Engineer: The target is the lipoprotein LpqB beta-propeller domain-containing protein from Nitrospirota.

Target sequence: MVHCRGRWSSAVILVFTGCLLSTCSSVPPVNPSSVTLSPDQQALEITSGDPAIPDRFTLKHLPTESAIAPGLYFRAKRFGLVQVSPDGRLAAFSTVDHHTLVGLLDLATMATREIDVLTEGEVLTFHWAPDSHLLVYDYLPANGYHRVRGYDVQSGERLVVPRTEHRASIHLTFEQWGSQPREVIVGMKEQHSDEPRTITVNLIASTQLAPLPKPRQ

Starting minibinder: MVEHYRDLYPQIQRLYRHVQRKAKSQGGKLWKEIVDQLREELNDLIEYLEKLESQKGPETEEERKERERLIKQMKALIKKIKAYIDSLPQ

Modelled complex:
Amino acid sequence: MVHCRGRWSSAVILVFTGCLLSTCSSVPPVNPSSVTLSPDQQALEITSGDPAIPDRFTLKHLPTESAIAPGLYFRAKRFGLVQVSPDGRLAAFSTVDHHTLVGLLDLATMATREIDVLTEGEVLTFHWAPDSHLLVYDYLPANGYHRVRGYDVQSGERLVVPRTEHRASIHLTFEQWGSQPREVIVGMKEQHSDEPRTITVNLIASTQLAPLPKPRQ
Amino acid sequence: MVEHYRDLYPQIQRLYRHVQRKAKSQGGKLWKEIVDQLREELNDLIEYLEKLESQKGPETEEERKERERLIKQMKALIKKIKAYIDSLPQ
Repeated sequence: MVHCRGRWSSAVILVFTGCLLSTCSSVPPVNPSSVTLSPDQQALEITSGDPAIPDRFTLKHLPTESAIAPGLYFRAKRFGLVQVSPDGRLAAFSTVDHHTLVGLLDLATMATREIDVLTEGEVLTFHWAPDSHLLVYDYLPANGYHRVRGYDVQSGERLVVPRTEHRASIHLTFEQWGSQPREVIVGMKEQHSDEPRTITVNLIASTQLAPLPKPRQ
Repeated sequence: MVEHYRDLYPQIQRLYRHVQRKAKSQGGKLWKEIVDQLREELNDLIEYLEKLESQKGPETEEERKERERLIKQMKALIKKIKAYIDSLPQ
């Protein structure tokens, strides 16, 4: 019965009042943006301190044709997940459709970037790196094996876990960011084993997916 | 031992039905991005079958016969899925 104690035992927030001599007159602006799903999941609801930023982003604002798979038209029924980057500038989102759109919403411009199309898969979680430059997501493809993909915000590269050590049927899940720029700790669970394992790997650019088009301006 | 083969066969069957649904919904065509995703999903199942075939363990004669039948069936189905995907224009 250890369901609530982790929140109390590991988080110590100290408030320092000993720096009264510091000059706080030029504190960097804080932009505490939040993005949540509307109750009917037809919109992303945006709360920000900037009145120029709209408070909603709806399904009608989504692209109608996939840039990754030209000729595929999105008919999203609802949004699935959303998570804002640590720096508050991007919201990662997914849709629920026959083909899942995975995208980024730029909260300053309200422009979107398509970063993935998943055939009958669903996004299970989003994980932003602390510096907001990498996004990892767990997803469940049609074959039923949990997989991990990523996206490098700066380069626009789609990222995957290397296959060099994984020839057996294994569920992969994101566990933790590693110490190197694209390094992750990935959980491994073999289908008929109760013993979890982890590996530390560097995510690599996918050689099996089409290159993403350049972001629209 | 044989129970893992029993579990795997339905997974391969589900992927076949999924491929068929995608092709049907798109007028008998699959896009390259979708084809690449489906091939990756199929390769995961093939690798699991290969792993199971490399394992040794005690089994009855009845279990051995069932295992050999399931392997033959799964390999035939994998061949069908590959041929179906390869036959579709991109």

Analyst: All structures and binding outcomes here are computed predictions, not experimental measurements.

Engineer: What happens with Q37R and E47L, both in the binder's second helix?

Analyst: The design is predicted to bind far more weakly, so the start remains the incumbent. Binder Q37 hydrogen-bonds to the backbone of target V117 and T119, while binder E47 forms a salt bridge with target R163. Arginine may fit that backbone poorly, and leucine cannot keep the bridge. The variant has no reliable placement, and either substitution could be responsible.

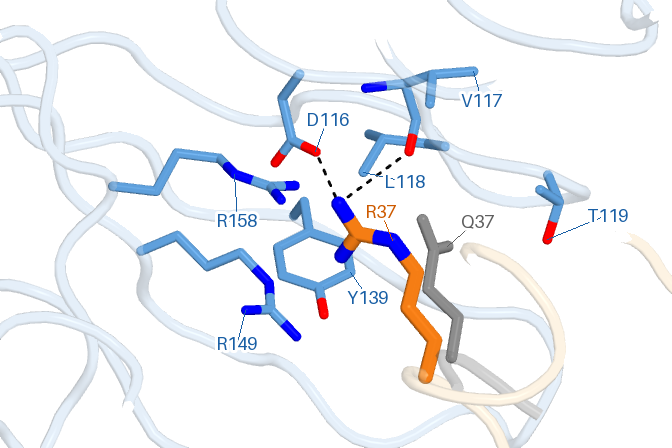
Q37R is shown near target V117, T119 and R149, with the old side chain gray, the new one orange and target residues blue. Throughout, dashed lines are the polar contacts of just the one model drawn; the discussion ignores those that don't recur across predictions.

Engineer: How does L8D, in the first helix, fare?

Analyst: It is far inferior by the score. Binder L8 only grazes target Y145, yet with aspartate no convincing complex emerges. Perhaps leucine supports the binder's own packing, where a charge would be costly.

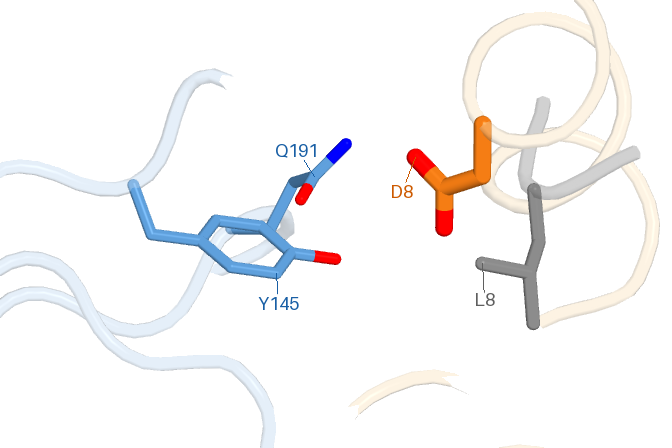
L8D is overlaid on the incumbent's pose beside target Y145 and Q191.

Engineer: And E40R with L45M, in the second helix?

Analyst: Predicted binding is much weaker. Binder E40 lies near target R149 and R163, which could repel an arginine. Binder L45 rests against target N143 and Y145, where flexible methionine might fit less snugly. The new pose is uncertain, and the two effects cannot be separated.

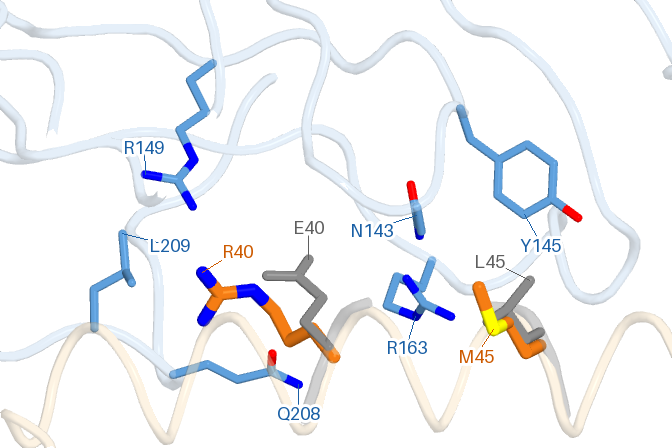
E40R and L45M are overlaid on the incumbent's pose near target N143, Y145, R149 and R163.

Engineer: What about L8R?

Analyst: This design is far inferior by the score. Leucine's light contact with target Y145 gives way to an uncertain pose. Both charges fare badly at binder position 8, which suggests a need for a nonpolar side chain.

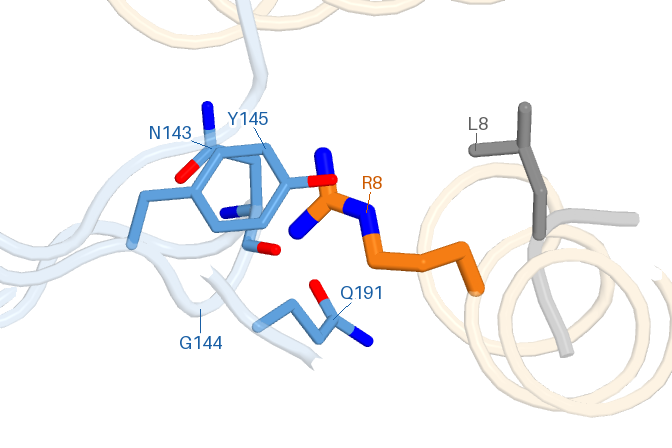
L8R is superimposed on the incumbent's pose near target Y145 and Q191.

Engineer: What do W31L, in the loop, and I34V, in the second helix, do?

Analyst: The score is about level, and the incumbent stays. Binder L31 keeps tryptophan's packing against target G71 and L72 but loses its hydrogen bond to the P70 backbone. Binder V34 still meets target T119 but no longer reaches L72. Smaller hydrophobic residues seem adequate here.

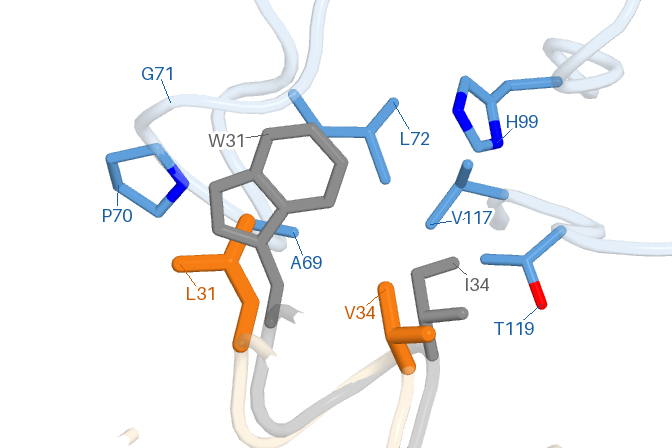
W31L and I34V appear with target P70, G71, L72 and T119.

Engineer: How about L15F, in the first helix?

Analyst: It is predicted to bind far more tightly and becomes the incumbent. Binder L15 has no consistent target contact, whereas F15 lies against target A142 and N143. The larger ring plausibly fills a gap over that loop. Some contacts elsewhere disappear, including binder R21's salt bridge to target E120, but the net gain belongs to this substitution alone.

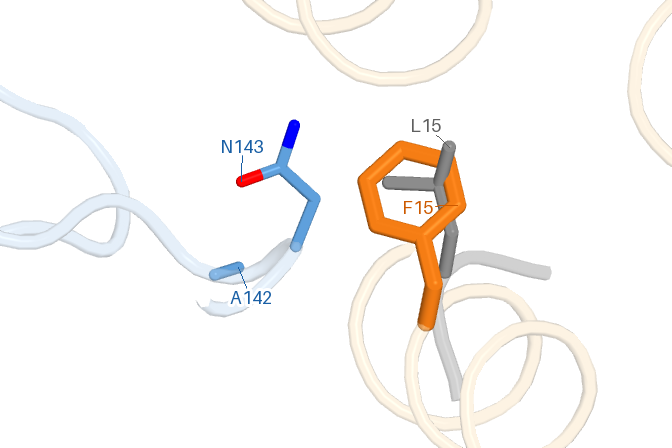
L15F is shown beside target A142 and N143.

Engineer: With F15 in place, what follows from I34Q and D44N in the second helix?

Analyst: Much weaker binding is predicted. Binder I34 nestles against target L72 and T119, while binder D44 forms salt bridges with target R147 and R163. The variant, which cannot be placed reliably, makes a hydrophobic contact polar and neutralizes an acid facing arginines. Either could hurt.

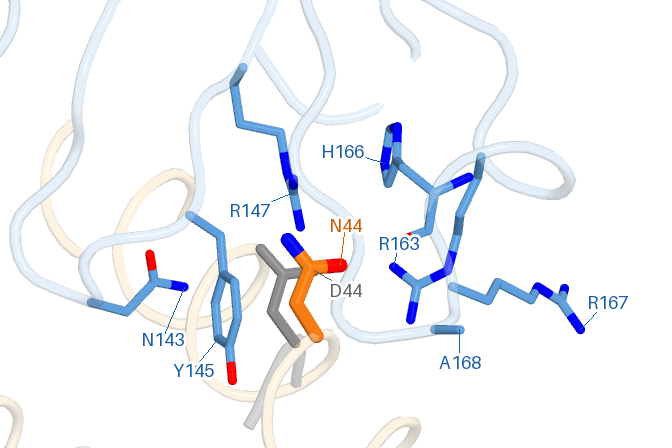
D44N is shown among target N143, Y145, R147 and R163.

Engineer: And Q11Y with D36S, one in each helix?

Analyst: That pair is far inferior by the score. Binder Q11 hydrogen-bonds to target Y145, Q191 and the N143 backbone, whereas binder D36 only brushes target Q208. A bulky tyrosine disrupting that network seems the likelier cause, though there is no dependable new pose to confirm it.

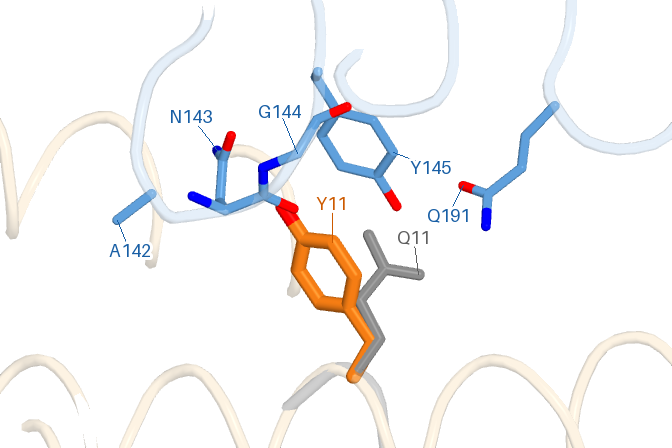
Q11Y is overlaid on the incumbent's pose near target N143, Y145 and Q191.

Engineer: What comes of E33I and D44Q, in the second helix?

Analyst: The design is predicted to bind much more weakly, and in a different pose. Binder position 33 trades contacts that include a salt bridge to target R158 for packing against target P54. Binder Q44 has no stable contact, losing aspartate's bridges to target R147 and R163. These acids may together help orient the helix.

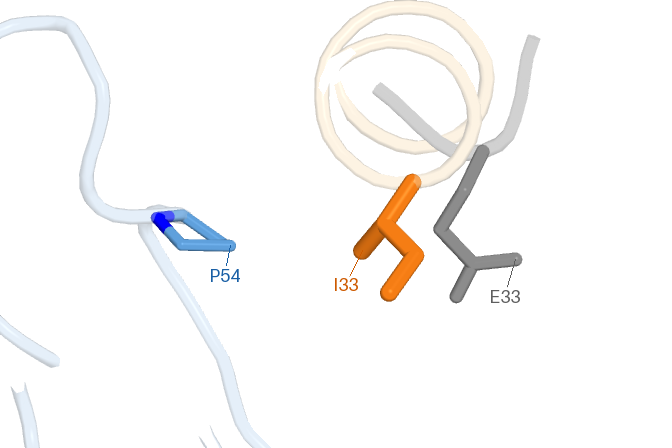
E33I is shown near target P54, with the old binder laid onto the new pose.

Engineer: How does H4D, early in the first helix, do with E33K?

Analyst: By the score it is far inferior. Binder H4 leans on target H192, and binder E33 pairs with target R158 despite sitting near the target's acidic D116. Lysine might suit D116 but would face repulsion from R158. No trustworthy pose results, and H4D may share the blame.

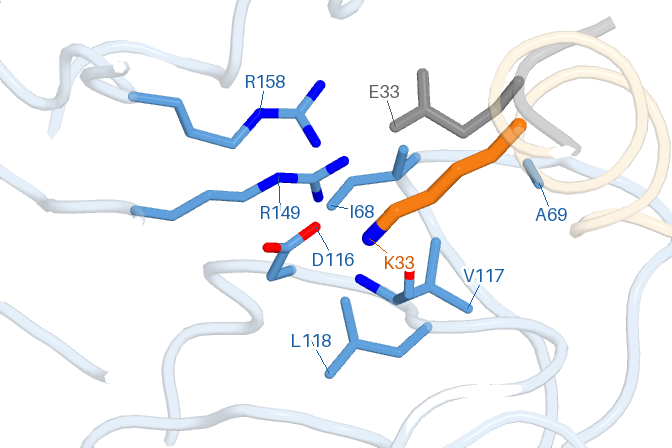
E33K is superimposed on the incumbent's pose near target I68, D116 and R158.

Engineer: What about D44E and Y48H, a turn apart on the second helix?

Analyst: This design is predicted to bind more tightly, and both substitutions join F15 in the incumbent. Binder E44 keeps the bridges to target R147 and R163 and the hydrogen bond to N143. Binder H48 retains tyrosine's hydrogen bond to target H192 and adds hydrogen bonding and packing with target Y145. The smaller polar ring may fit better, although neither substitution is tested alone.

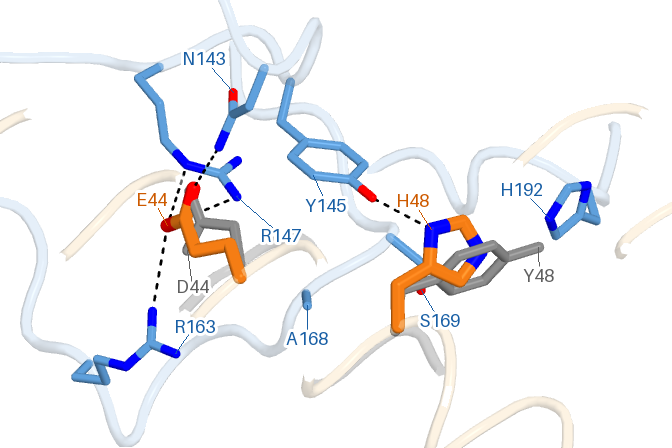
D44E and Y48H appear with target Y145, R147, R163 and H192.

Engineer: And H48L with L52T, further along that helix?

Analyst: Predicted binding is far weaker. Binder L48 still touches target Y145 and S169 but cannot make histidine's hydrogen bonds, and binder T52 loses leucine's faint contact with target H192. Binder Q11 and L45 also lose their contacts with target Y145, suggesting that the whole cluster around it loosens.

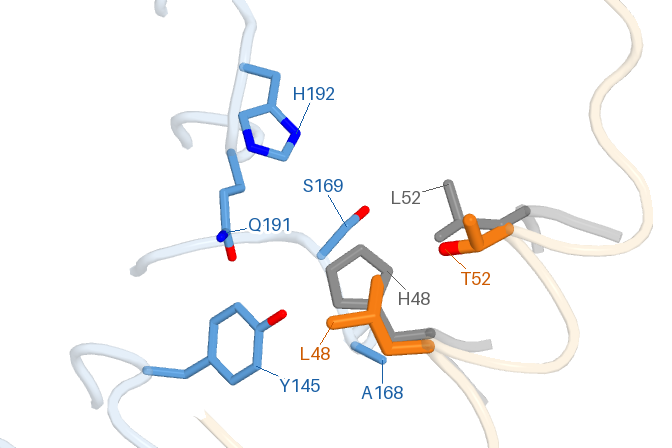
H48L and L52T are shown with target Y145, S169 and H192.

Engineer: What do Q11N and E44D give?

Analyst: They give a design far inferior by the score, with no reliable pose. Each side chain shortens by one carbon. Binder D44 reaches target R147 and R163 in earlier designs, so suspicion falls on binder N11, which may fall short of target N143, Y145 and Q191. Aspartate could, however, behave differently alongside binder H48.

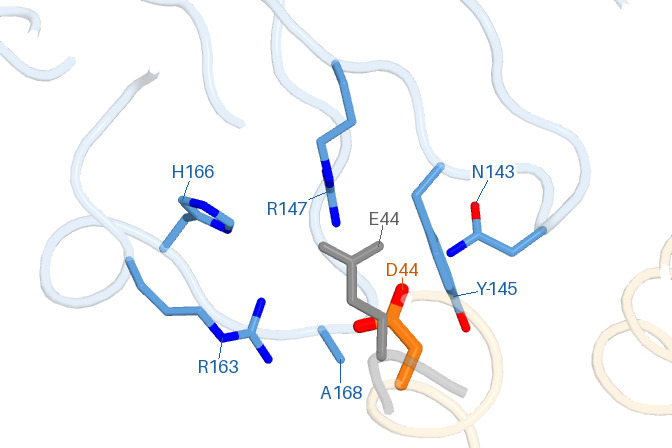
E44D is overlaid on the incumbent's pose near target N143, R147 and R163.

Engineer: How do S25A in the first helix and D36E in the second compare?

Analyst: Predicted binding is essentially unchanged, so neither is kept. Binder A25 loses serine's hydrogen bond and packing with target H98 and merely skims target R75. Binder position 36 grazes target Q208 with either acid. Both sites appear peripheral.

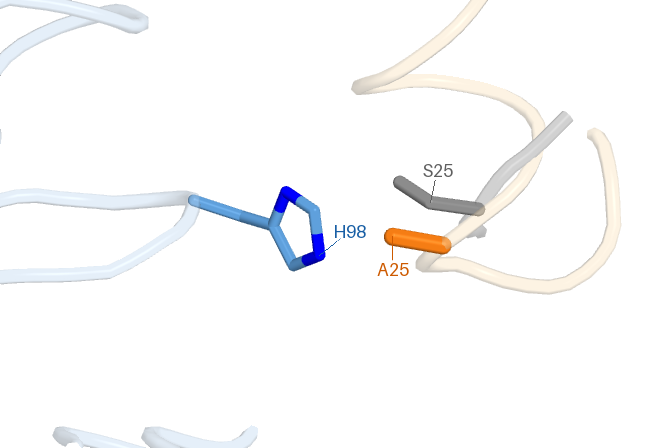
S25A is shown beside target H98.

Engineer: What happens with E33W and E44W?

Analyst: The design is predicted to bind far more weakly. Binder E33 and E44 pair with target R158, R147 and R163 in the incumbent, while the variant finds no convincing placement. Lost charge and added bulk are both plausible causes.

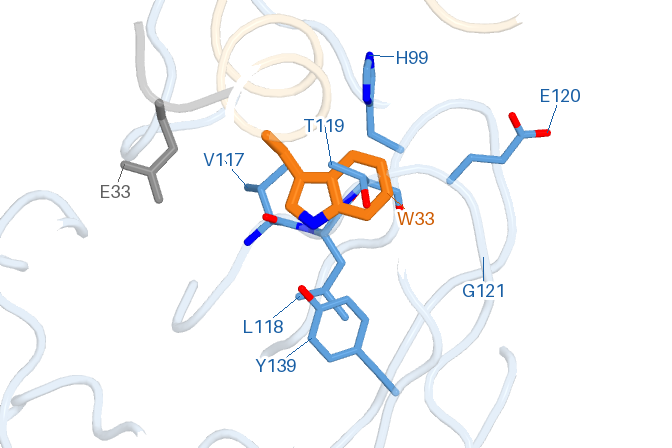
E33W is superimposed on the incumbent's pose near target V117, L118 and T119.

Engineer: And K22L in the first helix with K51N in the second?

Analyst: It is superior by the score and becomes the incumbent. Binder L22 replaces lysine's hydrogen bonds to target H98 and H99 with packing against both. Binder N51 gives up lysine's bonds to target S169 and E190 for a hydrogen bond to R167. Shedding positive charge may suit this arginine-rich surface, but the contacts do not show which substitution helps.

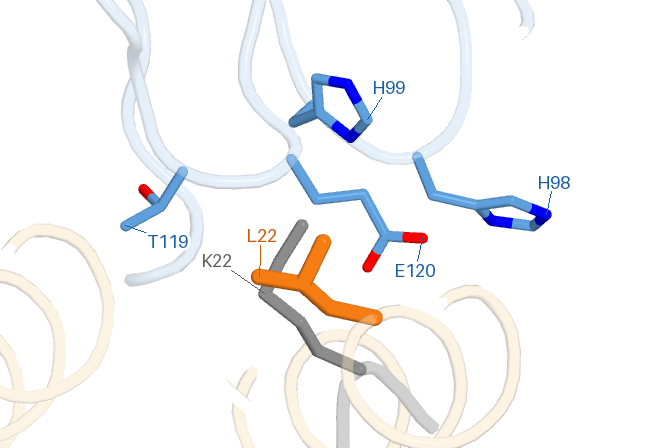
K22L is shown with target H98, H99 and T119.

Engineer: Which design is best overall?

Analyst: The one carrying L15F, K22L, D44E, Y48H and K51N, which is predicted to bind far more tightly than the start and has a confidently modelled interface.

Its sequence: MVEHYRDLYPQIQRFYRHVQRLAKSQGGKLWKEIVDQLREELNELIEHLENLESQKGPETEEERKERERLIKQMKALIKKIKAYIDSLPQ

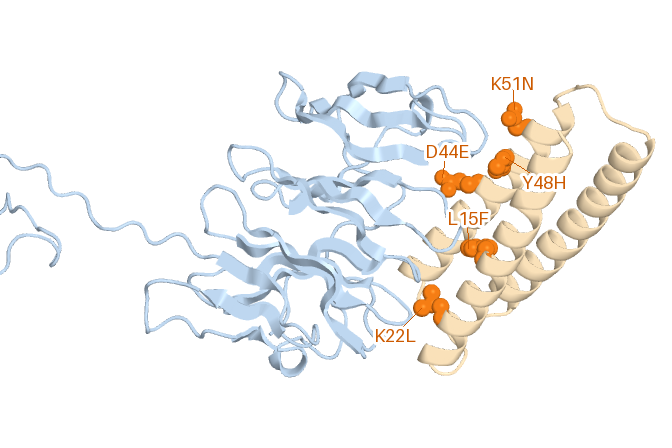
The whole final complex shows the target in pale blue and the binder in pale orange, with side chains that differ from the start as orange spheres.

Engineer: What does this target want from a binder?

Analyst: The predictions favor a close fit around the target loop from A142 to Y145. On the binder, that means phenylalanine at 15, the clearest single gain, with Q11, E41 and H48 supplying hydrogen bonds and L45 packing alongside. They also favor acids at binder positions 33 and 44, facing target arginines, and glutamine at 37 against the target backbone, though this evidence comes from paired substitutions and E41 is never varied.

Smaller hydrophobic residues seem acceptable at binder positions 31 and 34, and leucine at 22 with asparagine at 51 is preferred to the lysines. The predictions argue against a charge at 8 and, less directly, against resizing Q11, removing the acids that face arginines, or giving up hydrogen bonding at 48.